The target is a ketosteroid isomerase-like protein from Flavobacterium.

Target sequence: MKNKMLKGIFLSMVSILFFACQPKKEEAVALDKEQIKNEIQAIENKMAEMFNDRTVKAEEYYAEDATSFSQNKPPLVGKNAIEKSIKDDLENFPKGYQIAFVVNEIFPSSDGIQVVEVGHYRVSDSTSTALYTGNYLAVFEKRDGKYVCIRDMSASDKNKNEEAEK

Starting minibinder sequence: SERERLERQYERKMEYLERLIEKYRDLGGDPEDLETLEEGYNLLRRAGELYVEDEDGSDAVLQILRNLANSVIDWAEEIIQEAQQ

All structures and binding outcomes here are computed predictions, not measurements.

## Design 1

The binder takes aspartate in place of Arg12, tyrosine in place of Leu43 and tyrosine in place of Gly57. With these, it is predicted to bind far worse than the baseline (the best design so far, here the starting one).

Leu43, on helix 2, rests against the target's Leu137, Val139, Arg151 and Met153. Tyr43 keeps only Val139 and Arg151, and the binder shifts, suggesting that the ring fits poorly. Tyr57, in the loop, gains the target's Glu105 and Phe107, while position 12 makes no lasting contact.

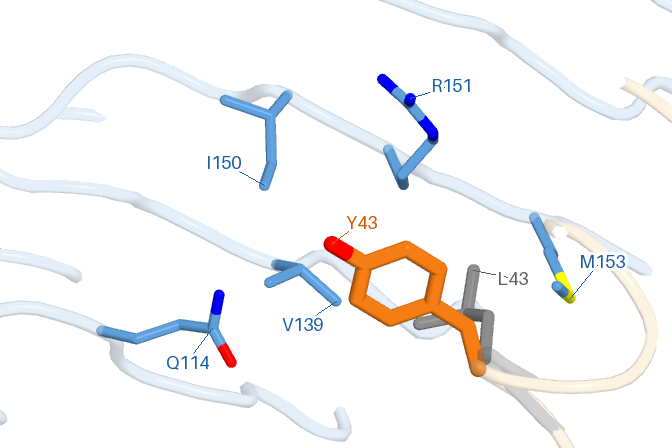
Tyrosine in place of Leu43 near the target's Val139, Arg151 and Met153, with the old binder laid onto the new pose (old side chain gray, new orange, target residues blue). Dashes in these pictures mark polar contacts in a single prediction; the text goes by what most predictions agree on, which may be fewer bonds.

## Design 2

Alanine in place of Leu43, methionine in place of Ala47 and tyrosine in place of Val61: predicted binding deteriorates sharply versus the baseline.

No reliable binding pose emerges, so the cause is uncertain. Ala47 grazes the target's Val116 and Leu137, and Val61, on helix 3, lies against Glu105 and Val118. Larger side chains may not fit there.

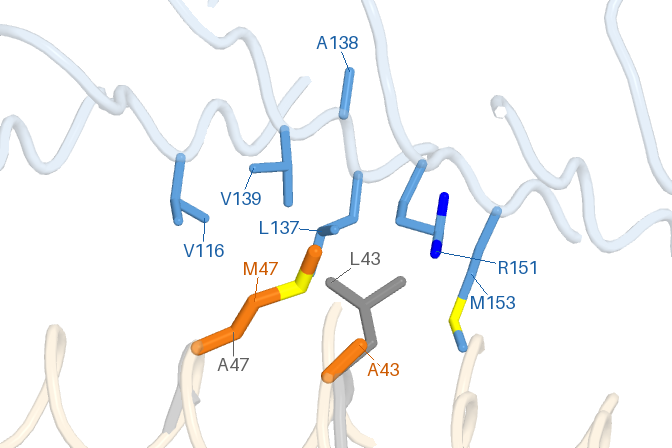
Alanine in place of Leu43 and methionine in place of Ala47, laid onto the earlier pose near the target's Val116, Leu137 and Val139.

## Design 3

With arginine in place of Glu39 and aspartate in place of Gly57, the binder is expected to hold the target much more loosely than the baseline does.

The complex cannot be modelled with confidence. Glu39 forms a salt bridge with the target's Arg151, and Gly57 sits near its Glu105, so both mutations could bring like charges together.

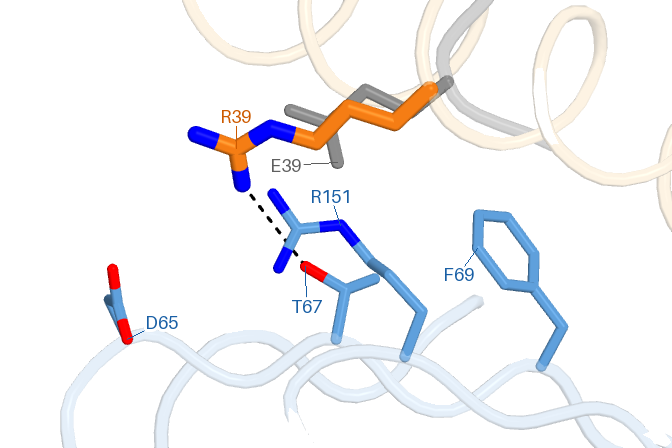
Arginine in place of Glu39, with the target's Asp65, Thr67, Phe69 and Arg151.

## Design 4

With aspartate in place of Gly40, lysine in place of Arg66 and proline in place of Asp74, the binder is predicted to bind far worse.

Again there is no dependable pose. All three original residues only brush the target, Gly40 at Phe69 and Met153. Aspartate may bury a charge against that nonpolar surface, and proline may disrupt helix 3.

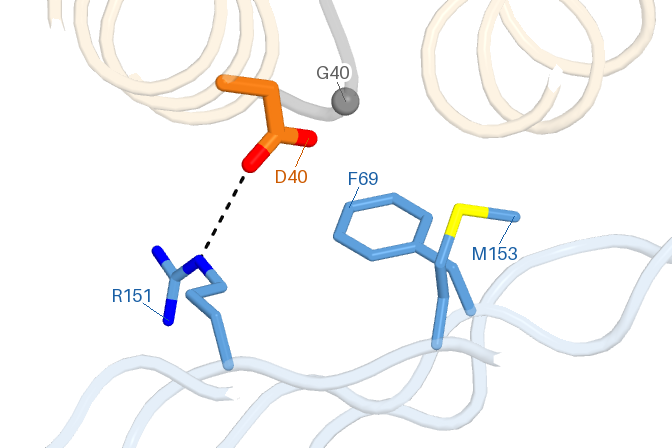
Aspartate in place of Gly40, with the target's Phe69, Arg151 and Met153.

## Design 5

Glycine in place of Arg66 and tyrosine in place of Leu68: computed binding falls far below the baseline.

Tyr68 keeps leucine's contacts with the target's Tyr136, Leu137, Met153 and Ser154 and adds backbone hydrogen bonds, so lost contacts at that position do not explain the result. The binder shifts, perhaps to accommodate the ring. Gly66 loses a faint contact with the target's Glu165 and may destabilize helix 3.

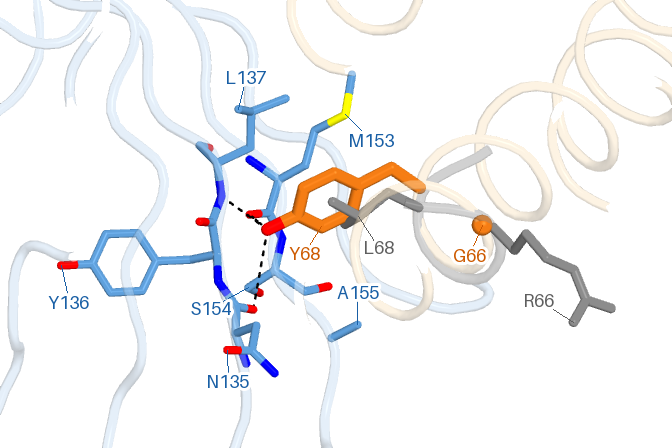
Tyrosine in place of Leu68 and glycine in place of Arg66, with the target's Tyr136, Leu137 and Met153 and the old binder laid onto the new pose.

## Design 6

With valine in place of Thr36 and asparagine in place of Leu68, the binder is predicted to grip the target more tightly. This becomes the baseline.

Val36 meets the target's Phe69 and Pro75 as threonine does, but without a hydroxyl, which probably suits those nonpolar rings. Asn68 stays against Leu137 and Met153 while hydrogen bonding to the target's Asn135 and Ser154 backbone. Either mutation could supply the gain.

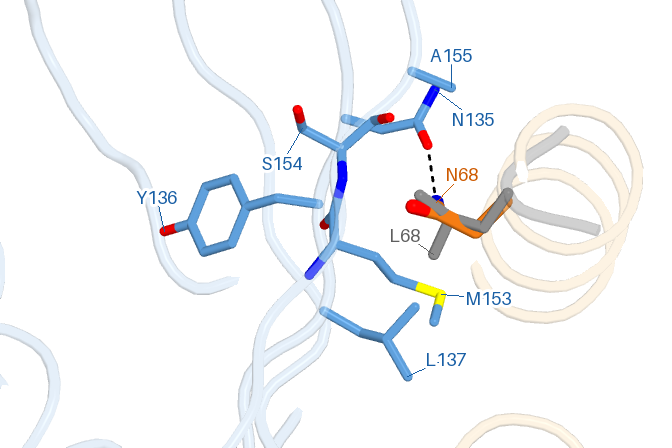
Asparagine in place of Leu68, with the target's Asn135, Leu137, Met153 and Ser154.

## Design 7

With valine in place of Gln9 and valine in place of Trp75, the binder is expected to bind far worse.

Trp75, on helix 3, lies against the target's Pro74 and Pro75, a favorable pairing of rings. Valine hardly reaches that loop, and the pose moves. On helix 1, Val9 also loses most of glutamine's contact with the target's Glu165.

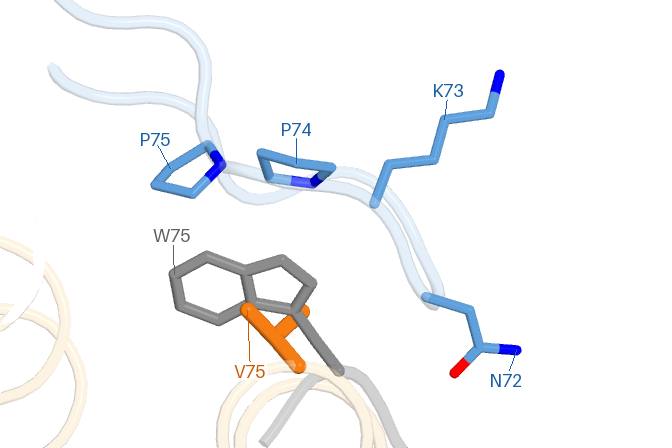
Valine in place of Trp75, with the target's Lys73, Pro74 and Pro75.

## Design 8

Isoleucine in place of Glu39 and asparagine in place of Ser71: predicted binding improves, and both mutations carry forward.

Ile39 trades the salt bridge for packing against the target's Thr67, Phe69 and Arg151, so that charge pair appears dispensable. Asn71 retains serine's hydrogen bond to the Ser154 backbone and also touches the target's Gln71. The binder resettles, bringing its Ala47 against Val116 and its Leu50 against Ser109.

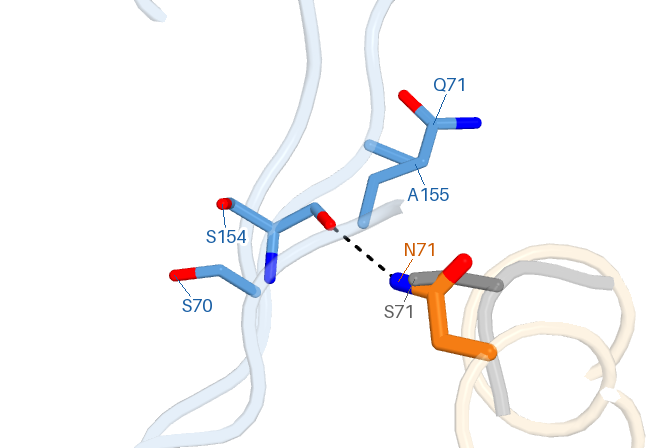
Asparagine in place of Ser71, with the target's Ser70, Gln71 and Ser154.

## Design 9

With lysine in place of Arg46 and tyrosine in place of Asn71, the modelled hold on the target is much looser than the baseline's.

Lys46 preserves arginine's hydrogen bond to the target's Gln114. Tyr71 hydrogen bonds to the target's Gln71 and reaches Ala155, but loses the Ser154 backbone bond, and the binder shifts. That makes tyrosine the likelier cause.

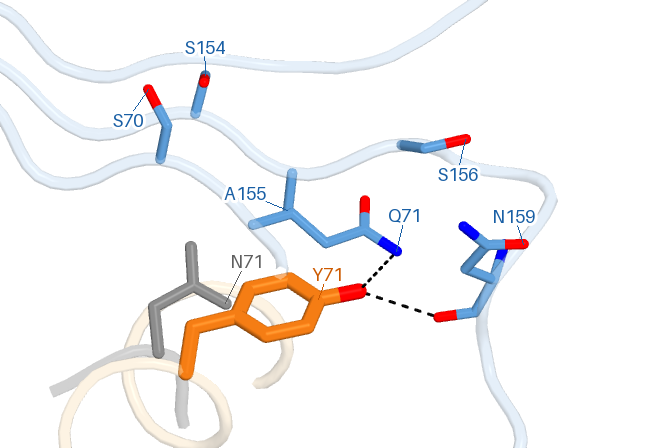
Tyrosine in place of Asn71, with the target's Gln71, Ser154 and Ala155.

## Design 10

With serine in place of Val61, valine in place of Ile64 and aspartate in place of Asn70, the binder is predicted to bind better. All three enter the baseline.

Ser61 keeps valine's contacts with the target's Phe107 and Val118 and adds a hydrogen bond to Glu105, a plausible source of the gain. Val64 meets Val118 and Asn135 as isoleucine does, and position 70 has no stable contact. Elsewhere, the binder's Asn68 gains a bond to the Ala155 backbone.

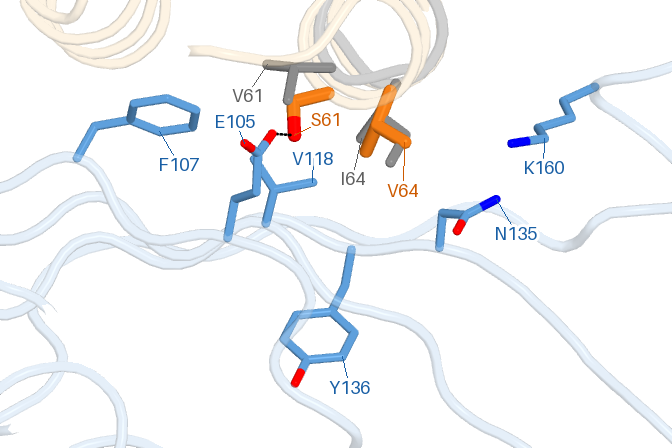
Serine in place of Val61 and valine in place of Ile64, with the target's Glu105, Phe107, Val118 and Asn135.

## Design 11

Asparagine in place of Asp54 and alanine in place of Asn67: computed binding weakens versus the baseline.

In the loop, Asn54 exchanges a salt bridge with the target's Lys33 for hydrogen bonds to Lys33 and the Pro108 backbone, although the binder's Asp56 takes over the charge pair. Ala67 loses contact with the target's Lys160. The binder's Asn68 and Asn71 also lose bonds to the Ala155 and Phe69 backbone, so the cost may lie along helix 3.

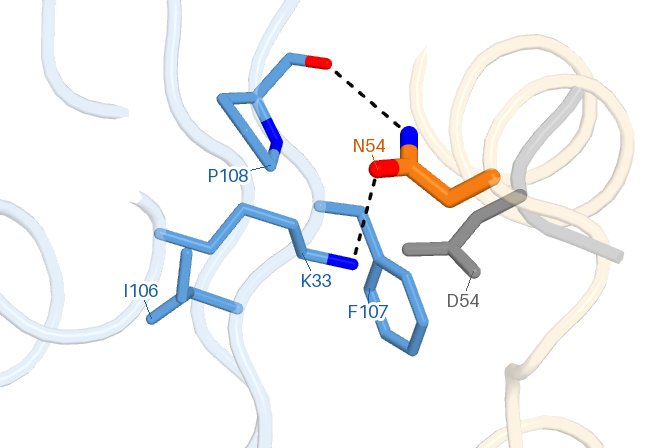
Asparagine in place of Asp54, with the target's Lys33, Phe107 and Pro108.

## Design 12

With tyrosine in place of Gly40, tyrosine in place of Asn67 and tryptophan in place of Asn68, the binder is expected to hold on far more loosely.

Each ring adds contacts, including Tyr40 with the target's Thr67 and Met153, and Tyr67 with Gln71 and Asn135. However, Trp68 gives up the Ser154 and Ala155 backbone bonds, and the binder's Val36 and Leu43 come away from Phe69. The added bulk may wedge the partners apart.

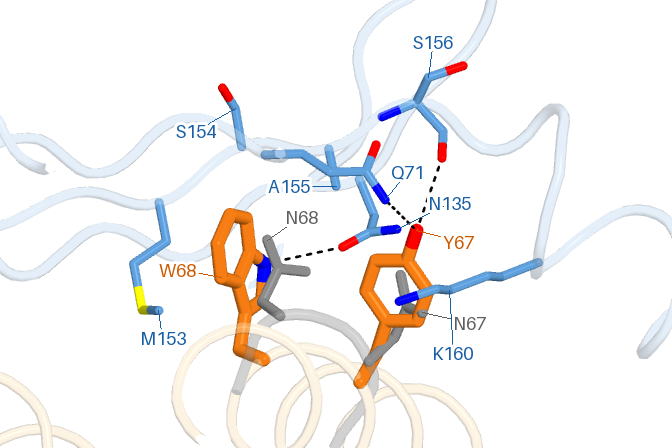
Tryptophan in place of Asn68 and tyrosine in place of Asn67, with the target's Gln71, Met153, Ser154 and Ala155.

## Design 13

With alanine in place of Ser61, phenylalanine in place of Leu65 and alanine in place of Asn68, predicted binding is about the same. The baseline stays.

The alanines forfeit hydrogen bonds to the target's Glu105, Ser154 and Ala155. Where Leu65 only skims Val118, Phe65 nestles against Phe107, Val116, Val118 and Leu137, and the binder's Asn67 picks up the Ala155 backbone. These gains may offset the losses.

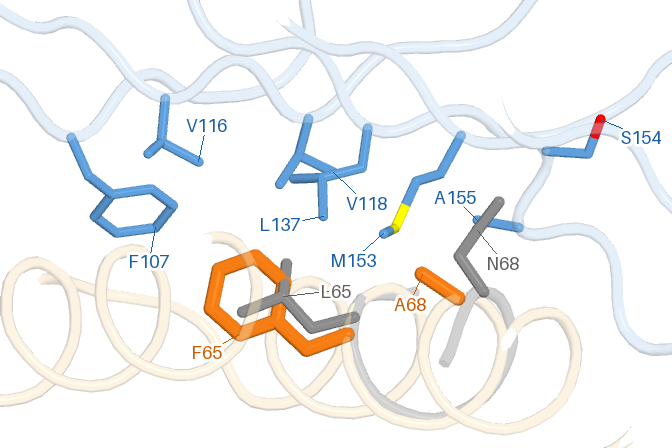
Alanine in place of Asn68 and phenylalanine in place of Leu65, with the target's Phe107, Val116, Leu137 and Met153.

## Design 14

Alanine in place of Glu32, alanine in place of Leu43 and isoleucine in place of Leu65: predicted binding improves, giving a new baseline.

Ile65 sits more firmly against the target's Val118. Ala43 keeps only Arg151, losing Phe69, Val139 and Met153, and position 32 makes no lasting contact, so the contacts explain little of the gain. Since Ala43 is tolerated here, the other mutations look more responsible for design 2's result.

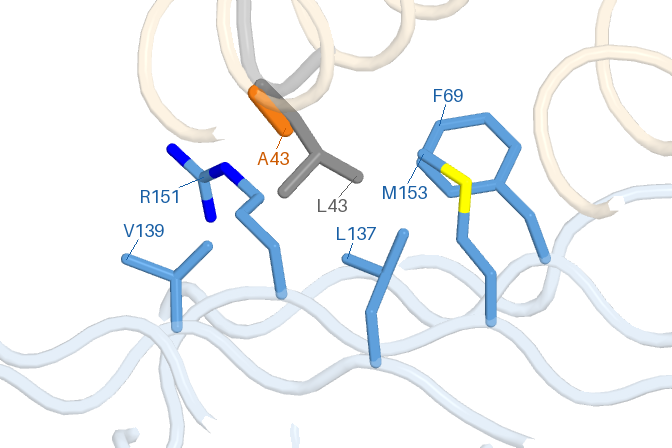
Alanine in place of Leu43, with the target's Phe69, Val139, Arg151 and Met153.

## Design 15

With isoleucine in place of Leu44 and leucine in place of Val64, the binder is predicted to hold on about as tightly as the baseline, which is kept.

Position 44 still meets the target's Met153, and position 64 its Val118 and Asn135. Both sites seem to accept similar aliphatic side chains.

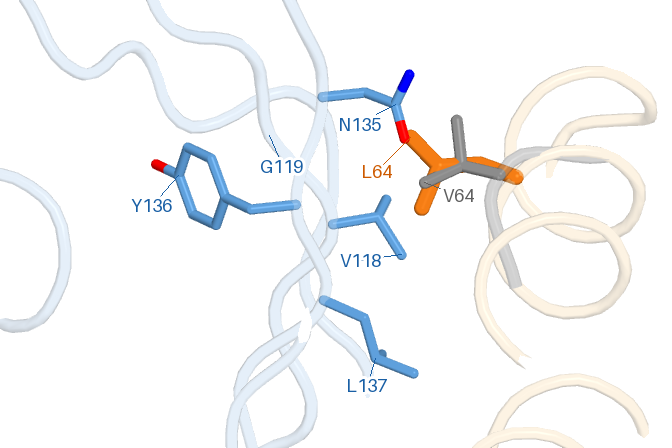
Leucine in place of Val64, with the target's Val118, Asn135 and Leu137.

## What the target wants

Design 14 is the best overall, combining the mutations of designs 6, 8, 10 and 14. It has a confidently modelled interface and is predicted to bind far better than the starting design.

Final sequence: SERERLERQYERKMEYLERLIEKYRDLGGDPADLEVLEIGYNALRRAGELYVEDEDGSDASLQVIRNNADNVIDWAEEIIQEAQQ

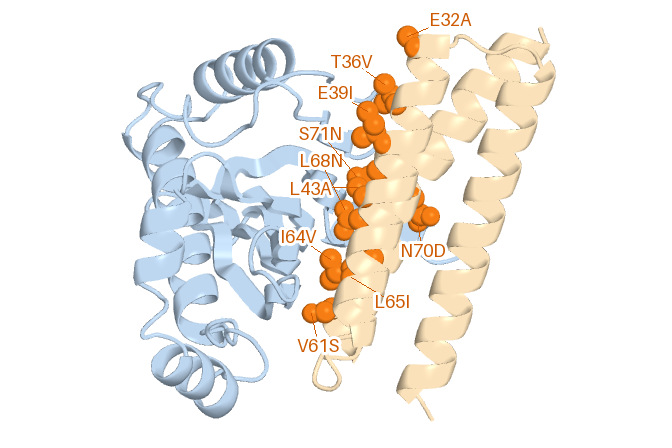
The final complex, with the target pale blue, the binder pale orange and side chains that differ from the start as orange spheres.

Because mutations come in groups, preferences at single positions are inferences. On helix 2, the predictions favor modest nonpolar side chains: Val36 and Ile39 around the target's Phe69, leucine or isoleucine at 44 against Met153, and Ala47, Leu50 and Tyr51 over Val116 and Phe107. Alanine suffices at 43. The binder's Arg46 and Asp54 supply polar links to the target's Gln114 and Lys33.

On helix 3, they favor compact hydrogen bonders among nonpolar residues: Ser61 for the target's Glu105, Asn68 and Asn71 for the backbone around Ser154, and aliphatic residues at 64 and 65 against Val118. Rings appear to suit position 75, where tryptophan covers the target's prolines, and can be accommodated at 65.

The predictions disfavor designs with large aromatics at binder positions 40, 43, 61, 68 or 71, even when these add contacts. Like charges facing the target's Arg151 or Glu105, aspartate at 40, and proline or glycine within helix 3 also appear only in designs predicted to bind far worse.